User: The target is the PepSY domain-containing protein from Hyphomicrobiales.

Target sequence: MARTSLQTAPADLQLICANAAAGTAKVDSSKVLPTSSRQLDATSYSVDLDAGGRKFNCVVDASGSVKSVQPAA

Starting binder: SRRYYIIITEKGNTFRIPDVFESKEEFLESLEDFIEVLKKELSEKKVKEVYDFLVEKAKEVPPDVLAGLILLAFSELFGNGWKLITIED

Modelled complex:
């Protein structure tokens, strides 16, 4: 895995996504685990999460604005 | 340059983490610092529970999300009783 060739979401954005996924999944944030992240473009990031045993994807911009939180396959 | 967070508790205890860990080794070093802060805030039993949880979860995820895991753990433990300051190195 070539981590130096990928940018990942800064951790504060991952936390924002985790809290948003907890809300969407209707579980306590203690049941949320980020599992991967990547940069989508110059201003946005994708964070994959496990929330209560279900998979979610969160898209967040660099300012911390959540664009979407959706169940993932 | 590299971006870091300073995490500050209500009691004034602080520690620093990078916004993304580059390796599990870097994470383990930061975890030691994190645990030392927790010892000033929580019971020995709770500190051990948090340590064991983080070590086990770190085996399940890549380094890309380990800083987020620490922030999430902090948010769980302290609710709104902490602050995050971002710095550029």
């Amino acid at each position: 895995m070539a981590r130096t060739s990928l940018q990942t979401a800064p951790a504060d954005l991952q936390l924002i996504c985790a809290n948003a996924a907890a809300g969407t999944a209707k579980v306590d944030s203690s049941k949320v685990l980020p599992t991967s992240s990547r940069q989508l473009d110059a201003t946005s990031y994708s964070v994959d999460l496990d929330a209560g045993g279900r998979k979610f994807n969160c898209v967040v911009d660099a300012s911390g604005s959540v664009k979407s939180v959706q169940p993932a396959a | 340059s590299r971006r870091y967070y300073i995490i500050i508790t209500e009691k004034g205890n602080t520690f620093r983490i990078p916004d993304v860990f580059e390796s599990k080794e870097e994470f383990l070093e930061s975890l030691e610092d994190f645990i030392e802060v927790l010892k000033k805030e929580l019971s020995e039993k709770k500190v051990k529970e948090v340590y064991d949880f983080l070590v086990e979860k770190a085996k399940e995820v890549p380094p890309d999300v380990l800083a987020g895991l620490i922030l999430l753990a902090f948010s769980e433990l302290f609710g709104n009783g902490w602050k995050l300051i971002t710095i550029e190195d």

Advisor: All structures and binding outcomes here are predictions, with no measured affinities behind them.

User: What does V65A/L84F do to the starting binder?

Advisor: Predicted affinity decreases. The binder's loop residue V65 rests against target Q14, P34, T35 and S36, whereas alanine reaches only P34. F84 adds packing against target D12 and L15, but binder L71 loses L15. Either change could be responsible, and the start remains the working design.

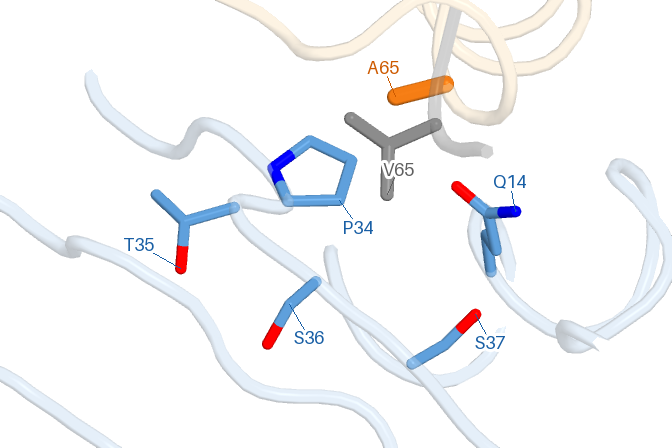
V65A beside target Q14 and P34 to S37, with the old side chain gray, the new one orange and target residues blue. In every panel, a dashed line is a polar contact in that particular model; the discussion ignores those that don't recur across predictions.

User: How about P63Y/G68A?

Advisor: The pair is predicted to be tolerated, without a gain, and is not kept. Neither residue at binder position 63 steadily engages the target. A68 fits more closely against target A11 and Q14 than glycine does, while contacts elsewhere slip, including binder K57 with target L33.

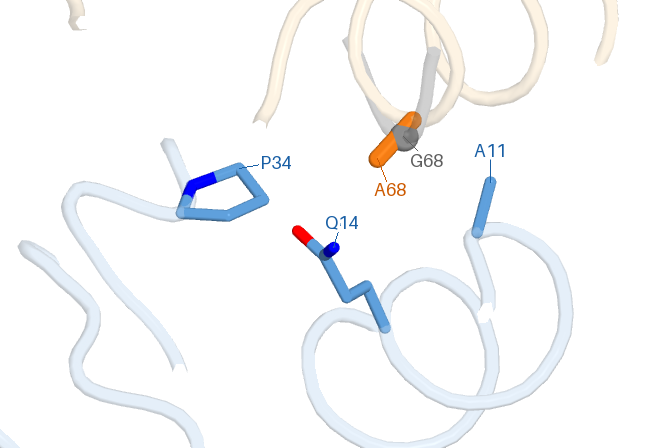
G68A with target A11, Q14 and P34.

User: What happens with L72F?

Advisor: It is predicted to be severely damaging. L72, in the binder's third helix, lies against L15 and A18 of the target helix. With phenylalanine, the binder cannot be placed reliably, which suggests that this spot lacks room for an aromatic ring.

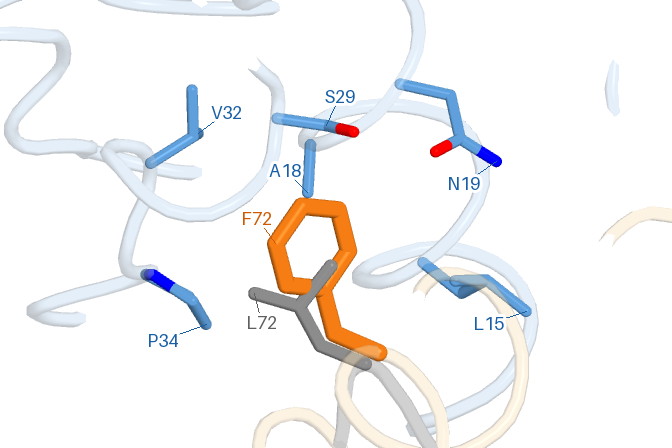
L72F among target L15, A18, V32 and P34.

User: And Y5I/L71V?

Advisor: Predicted affinity decreases sharply. Binder Y5 packs against target A11 and D12 and hydrogen bonds to their backbone and the D12 side chain. Isoleucine, lacking the hydroxyl, keeps only the A11 packing. Shortening binder L71 gives up target A11 and D12, leaving L15. Both changes thin out the same patch, so their effects cannot be separated.

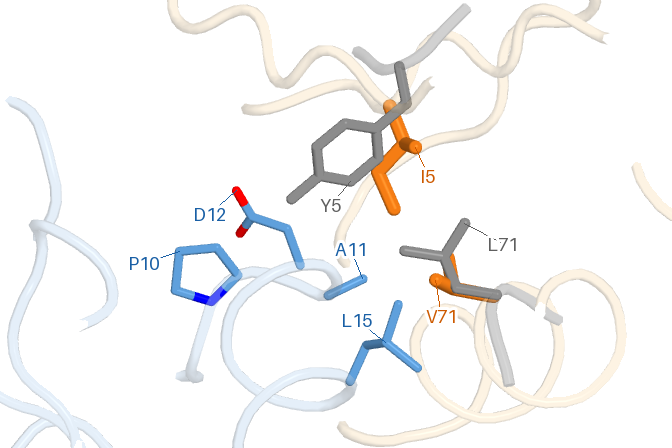
Y5I/L71V facing target A11, D12 and L15.

User: What does Y5M/P62K give?

Advisor: A large decrease in predicted affinity, with no dependable binding arrangement. Methionine cannot reproduce the tyrosine's hydrogen bonds to target A11 and D12. Binder P62 only grazes target T35, but proline may stiffen its loop, so either loss could matter.

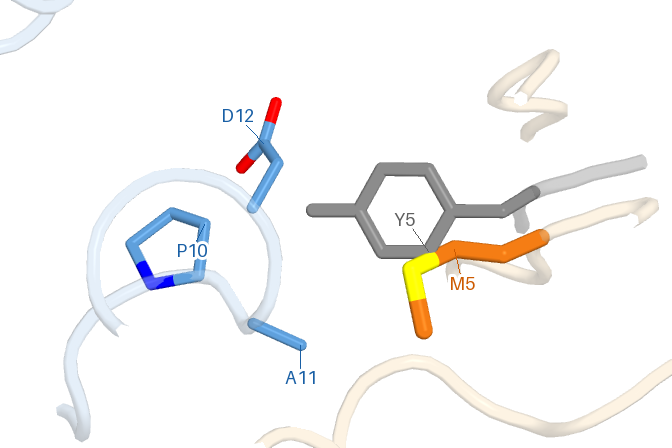
Y5M next to target P10, A11 and D12.

User: How does L69W fare?

Advisor: This change is predicted to be damaging. Binder L69 hardly reaches target L33, while tryptophan covers L33 and P34 and hydrogen bonds to the P34 backbone. However, binder K57 and V61 both lose target L33, so the large ring may gain its contacts by displacing its neighbors.

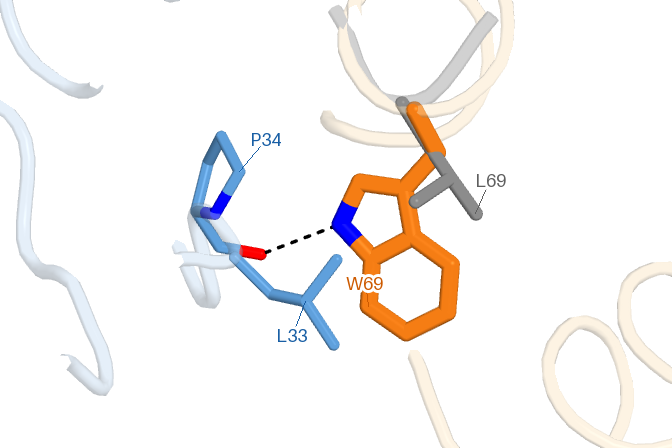
L69W alongside target L33 and P34.

User: What about L71V/L84N?

Advisor: The trial is predicted to be very damaging, and the binder's placement becomes uncertain. Binder L71 spans target A11, D12 and L15, while L84 just brushes D12. Both trials containing L71V fare badly, hinting that leucine's reach matters, though neither isolates it.

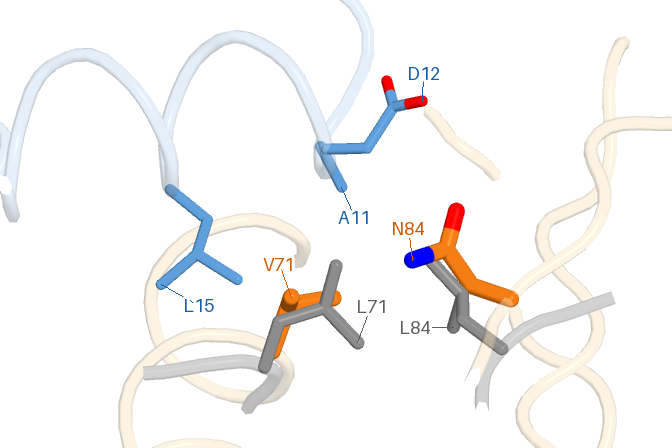
L71V/L84N near target A11, D12 and L15.

User: What is the effect of V61L?

Advisor: Predicted affinity increases greatly, and this becomes the working design. In the binder loop, valine touches target L33, whereas leucine lies against T35. Binder L71 also loses target L15. The longer side chain may seat the loop better on the target strand, although the contacts alone do not explain so large a gain.

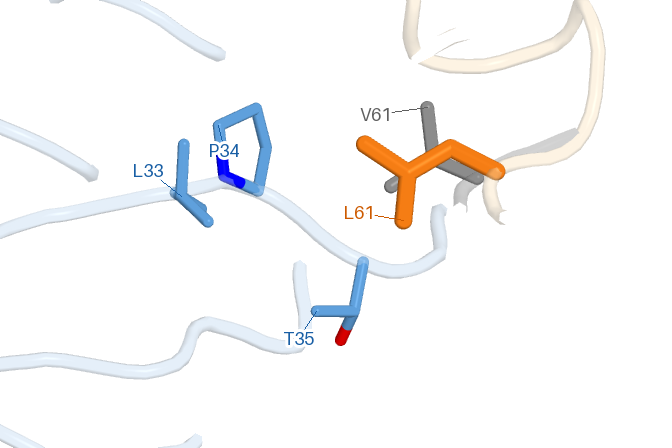
V61L by target L33, P34 and T35.

User: With L61 in place, what does V65N do?

Advisor: It is predicted to be damaging and is not kept. The binder adopts a different pose: valine's packing against target P34, T35 and S36 gives way to asparagine touching target P10 and hydrogen bonding to the T8 backbone. A polar amide seems a poor substitute on the original surface.

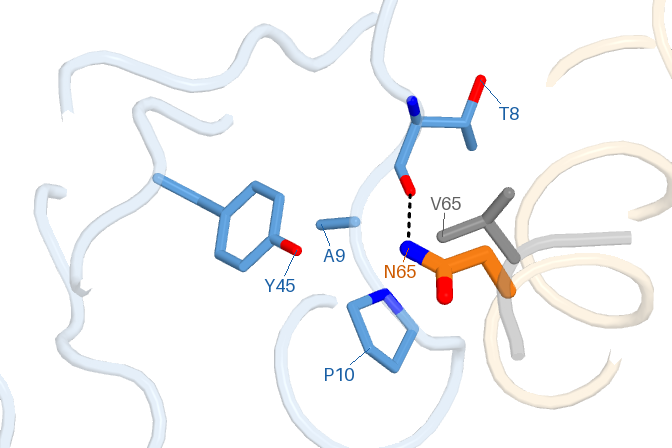
V65N, with the old binder overlaid on the new pose, near target T8, A9, P10 and Y45.

User: How does R3M/I17M compare?

Advisor: The pair is predicted to be advantageous, and both changes join the working design. Binder R3 gives up its salt bridge to target D12, M3 makes no lasting contact, and M17 only skims target A11. The contacts do not explain the gain, but the salt bridge appears dispensable.

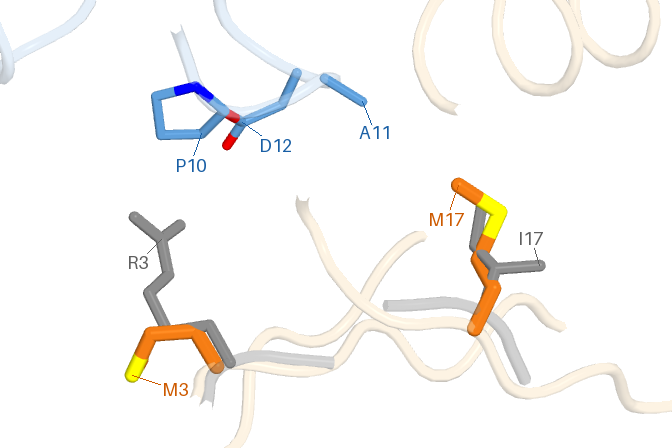
R3M/I17M with target P10, A11 and D12.

User: And F74I/E76V?

Advisor: Predicted affinity increases, so the working design takes on both. Binder E76 hydrogen bonds to target S29 and S30 but sits near the negatively charged target D28. Valine keeps the packing against those serines without the charge, and binder L71 and L72 pick up target L15 and V32, respectively. Relief of repulsion is a plausible cause, though position 74, which has no steady target contact, could contribute indirectly.

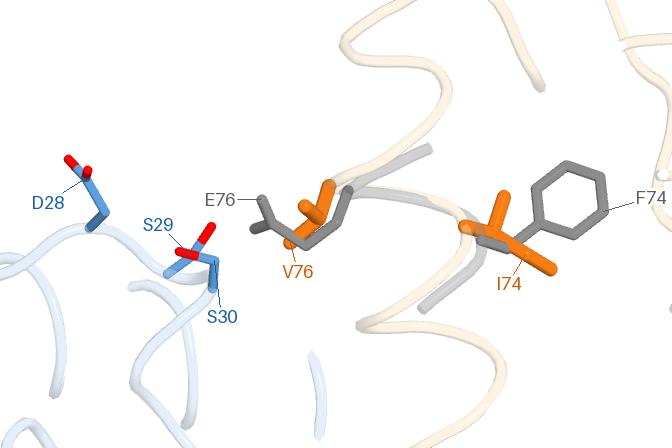
F74I/E76V with target D28, S29 and S30.

User: What does L72I do?

Advisor: It is predicted to be tolerated, with no advantage, so leucine stays. Isoleucine holds on to target L15 and A18 and trades V32 for P34. Set beside L72F, this suggests the site accepts aliphatic side chains of about leucine's size.

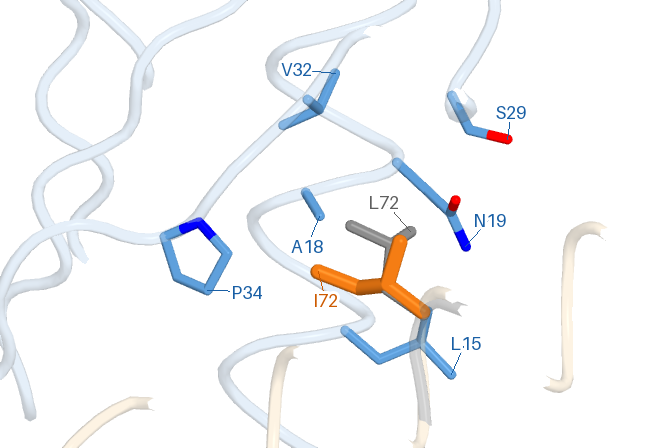
L72I amid target L15, A18, V32 and P34.

User: What comes of V20F/F53K?

Advisor: Predicted affinity is about unchanged, as is the working design's standing. Binder F20 keeps valine's contact with target T8 and also reaches the target's R3, while K53 loses a glancing contact with target L33. Gains and losses elsewhere may balance out, and neither change is kept.

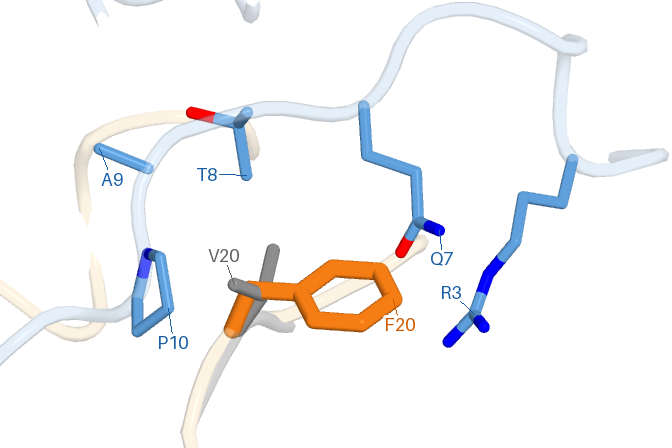
V20F beside target R3 and Q7 to P10.

User: How about L72N/T86E?

Advisor: This pair is predicted to be damaging. Binder N72 retains target L15 and hydrogen bonds to the V32 backbone, but loses leucine's packing against A18 and V32. Binder E86 brings a negative charge close to target D12. Lost hydrophobic contact and repulsion could both contribute.

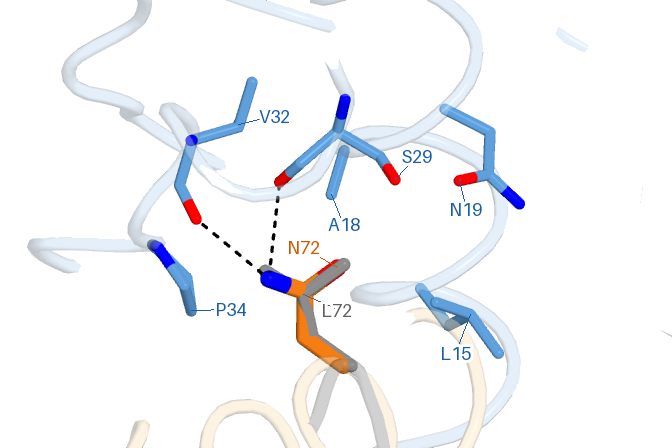
L72N surrounded by target L15, A18, V32 and P34.

User: What happens with V65F/L72I?

Advisor: Predicted affinity decreases steeply. Because L72I alone is tolerated in this same working design, V65F is the likely cause. The ring adds target T8 and S37 to valine's contacts, but binder K57, L61 and S75 lose target L33, T35 and L15, respectively. Its bulk may force the surrounding interface to shift.

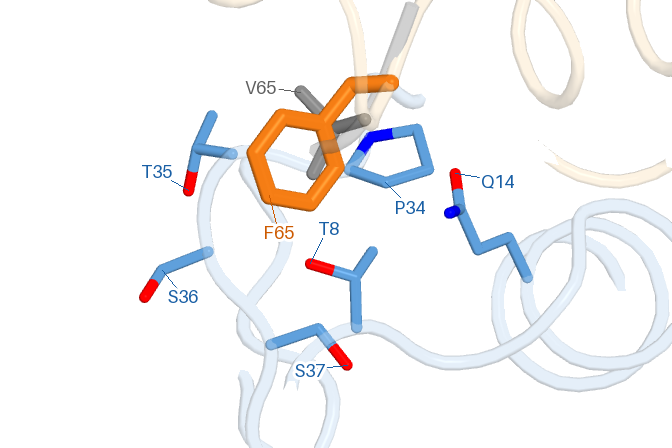
V65F with target T8, Q14 and P34 to S37.

User: And V20L/V65G?

Advisor: The combination is predicted to be highly damaging, and no reliable complex emerges. Binder V20 contacts target T8, and V65 covers target P34 to S36. Glycine removes that side chain and may loosen the loop. Given the other trials at 65, it is the stronger suspect, though V20L is not tested alone.

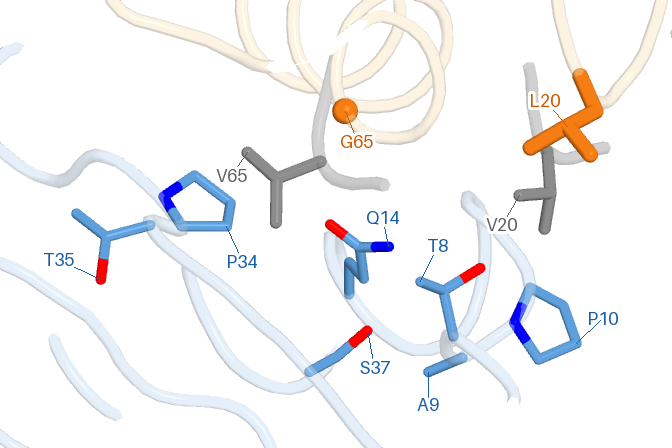
V20L/V65G near target T8, P10, Q14, P34 and T35.

User: What does D19Y do?

Advisor: It is predicted to be tolerated, with affinity about level, so D19 stays. Both residues lean on target P10 and form a backbone-to-backbone hydrogen bond with target A11. That bond needs no particular side chain, which probably explains the indifference.

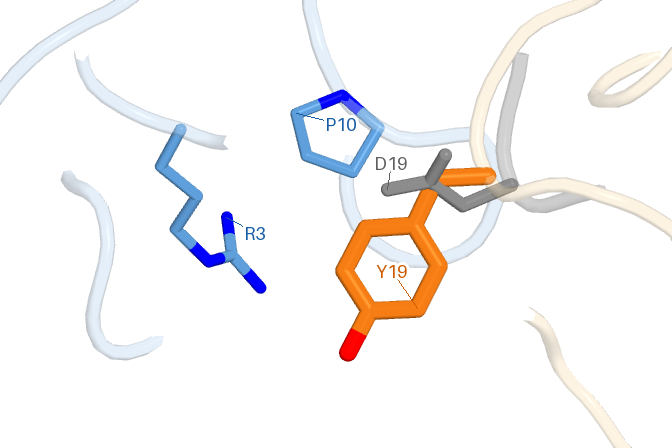
D19Y next to target R3 and P10.

User: How does A67I/V76M fare?

Advisor: Predicted affinity decreases greatly, and the binder has no trustworthy placement. Binder A67 lies just within reach of target A11, and V76 rests on target S29 and S30. Both changes enlarge side chains on the third helix, so crowding at either is possible. Neither is kept.

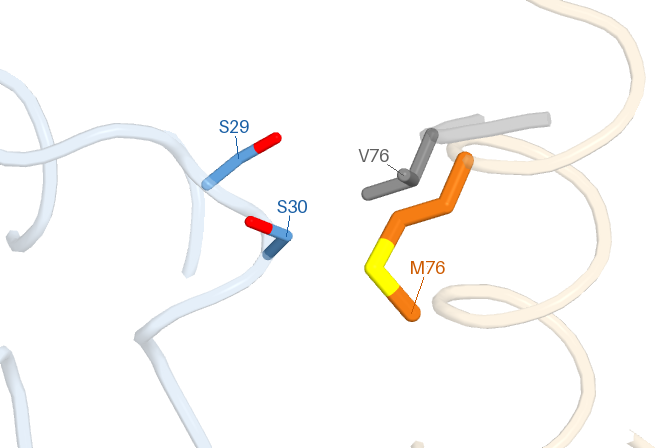
V76M beside target S29 and S30.

User: Which design ranks best overall?

Advisor: The working design carrying R3M/I17M/V61L/F74I/E76V. Its predicted affinity is far above the start's, and its interface is modelled with confidence.

Final binder: SRMYYIIITEKGNTFRMPDVFESKEEFLESLEDFIEVLKKELSEKKVKEVYDFLVEKAKELPPDVLAGLILLAISVLFGNGWKLITIED

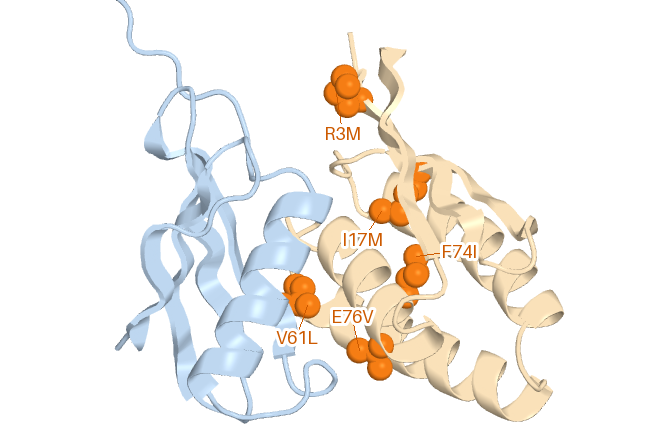
The whole final complex, with the target pale blue, the binder pale orange and side chains that differ from the start as orange spheres.

User: What does this target want from a binder?

Advisor: The predictions favor well-sized hydrophobic side chains around a polar anchor. Binder Y5 hydrogen bonds to target A11 and D12, supported by the backbone at binder position 19. Binder L71, L72, S75 and W82 gather around target L15, with leucine or isoleucine suiting position 72. Along target P34 to S36, the binder loop does best with leucine at 61, the clearest single gain, and valine at 65. Near target D28 to S30, a compact, uncharged residue at binder position 76 appears suitable.

The predictions argue against aromatic bulk at binder positions 65, 69 and 72, and against a polar residue at 65. Less certainly, because the evidence comes from paired changes, they disfavor replacing Y5, shrinking 65 or 71, making 72 polar, and placing acidic side chains near target D12 or D28. An added contact is no assurance of higher predicted affinity, especially when neighboring residues lose theirs.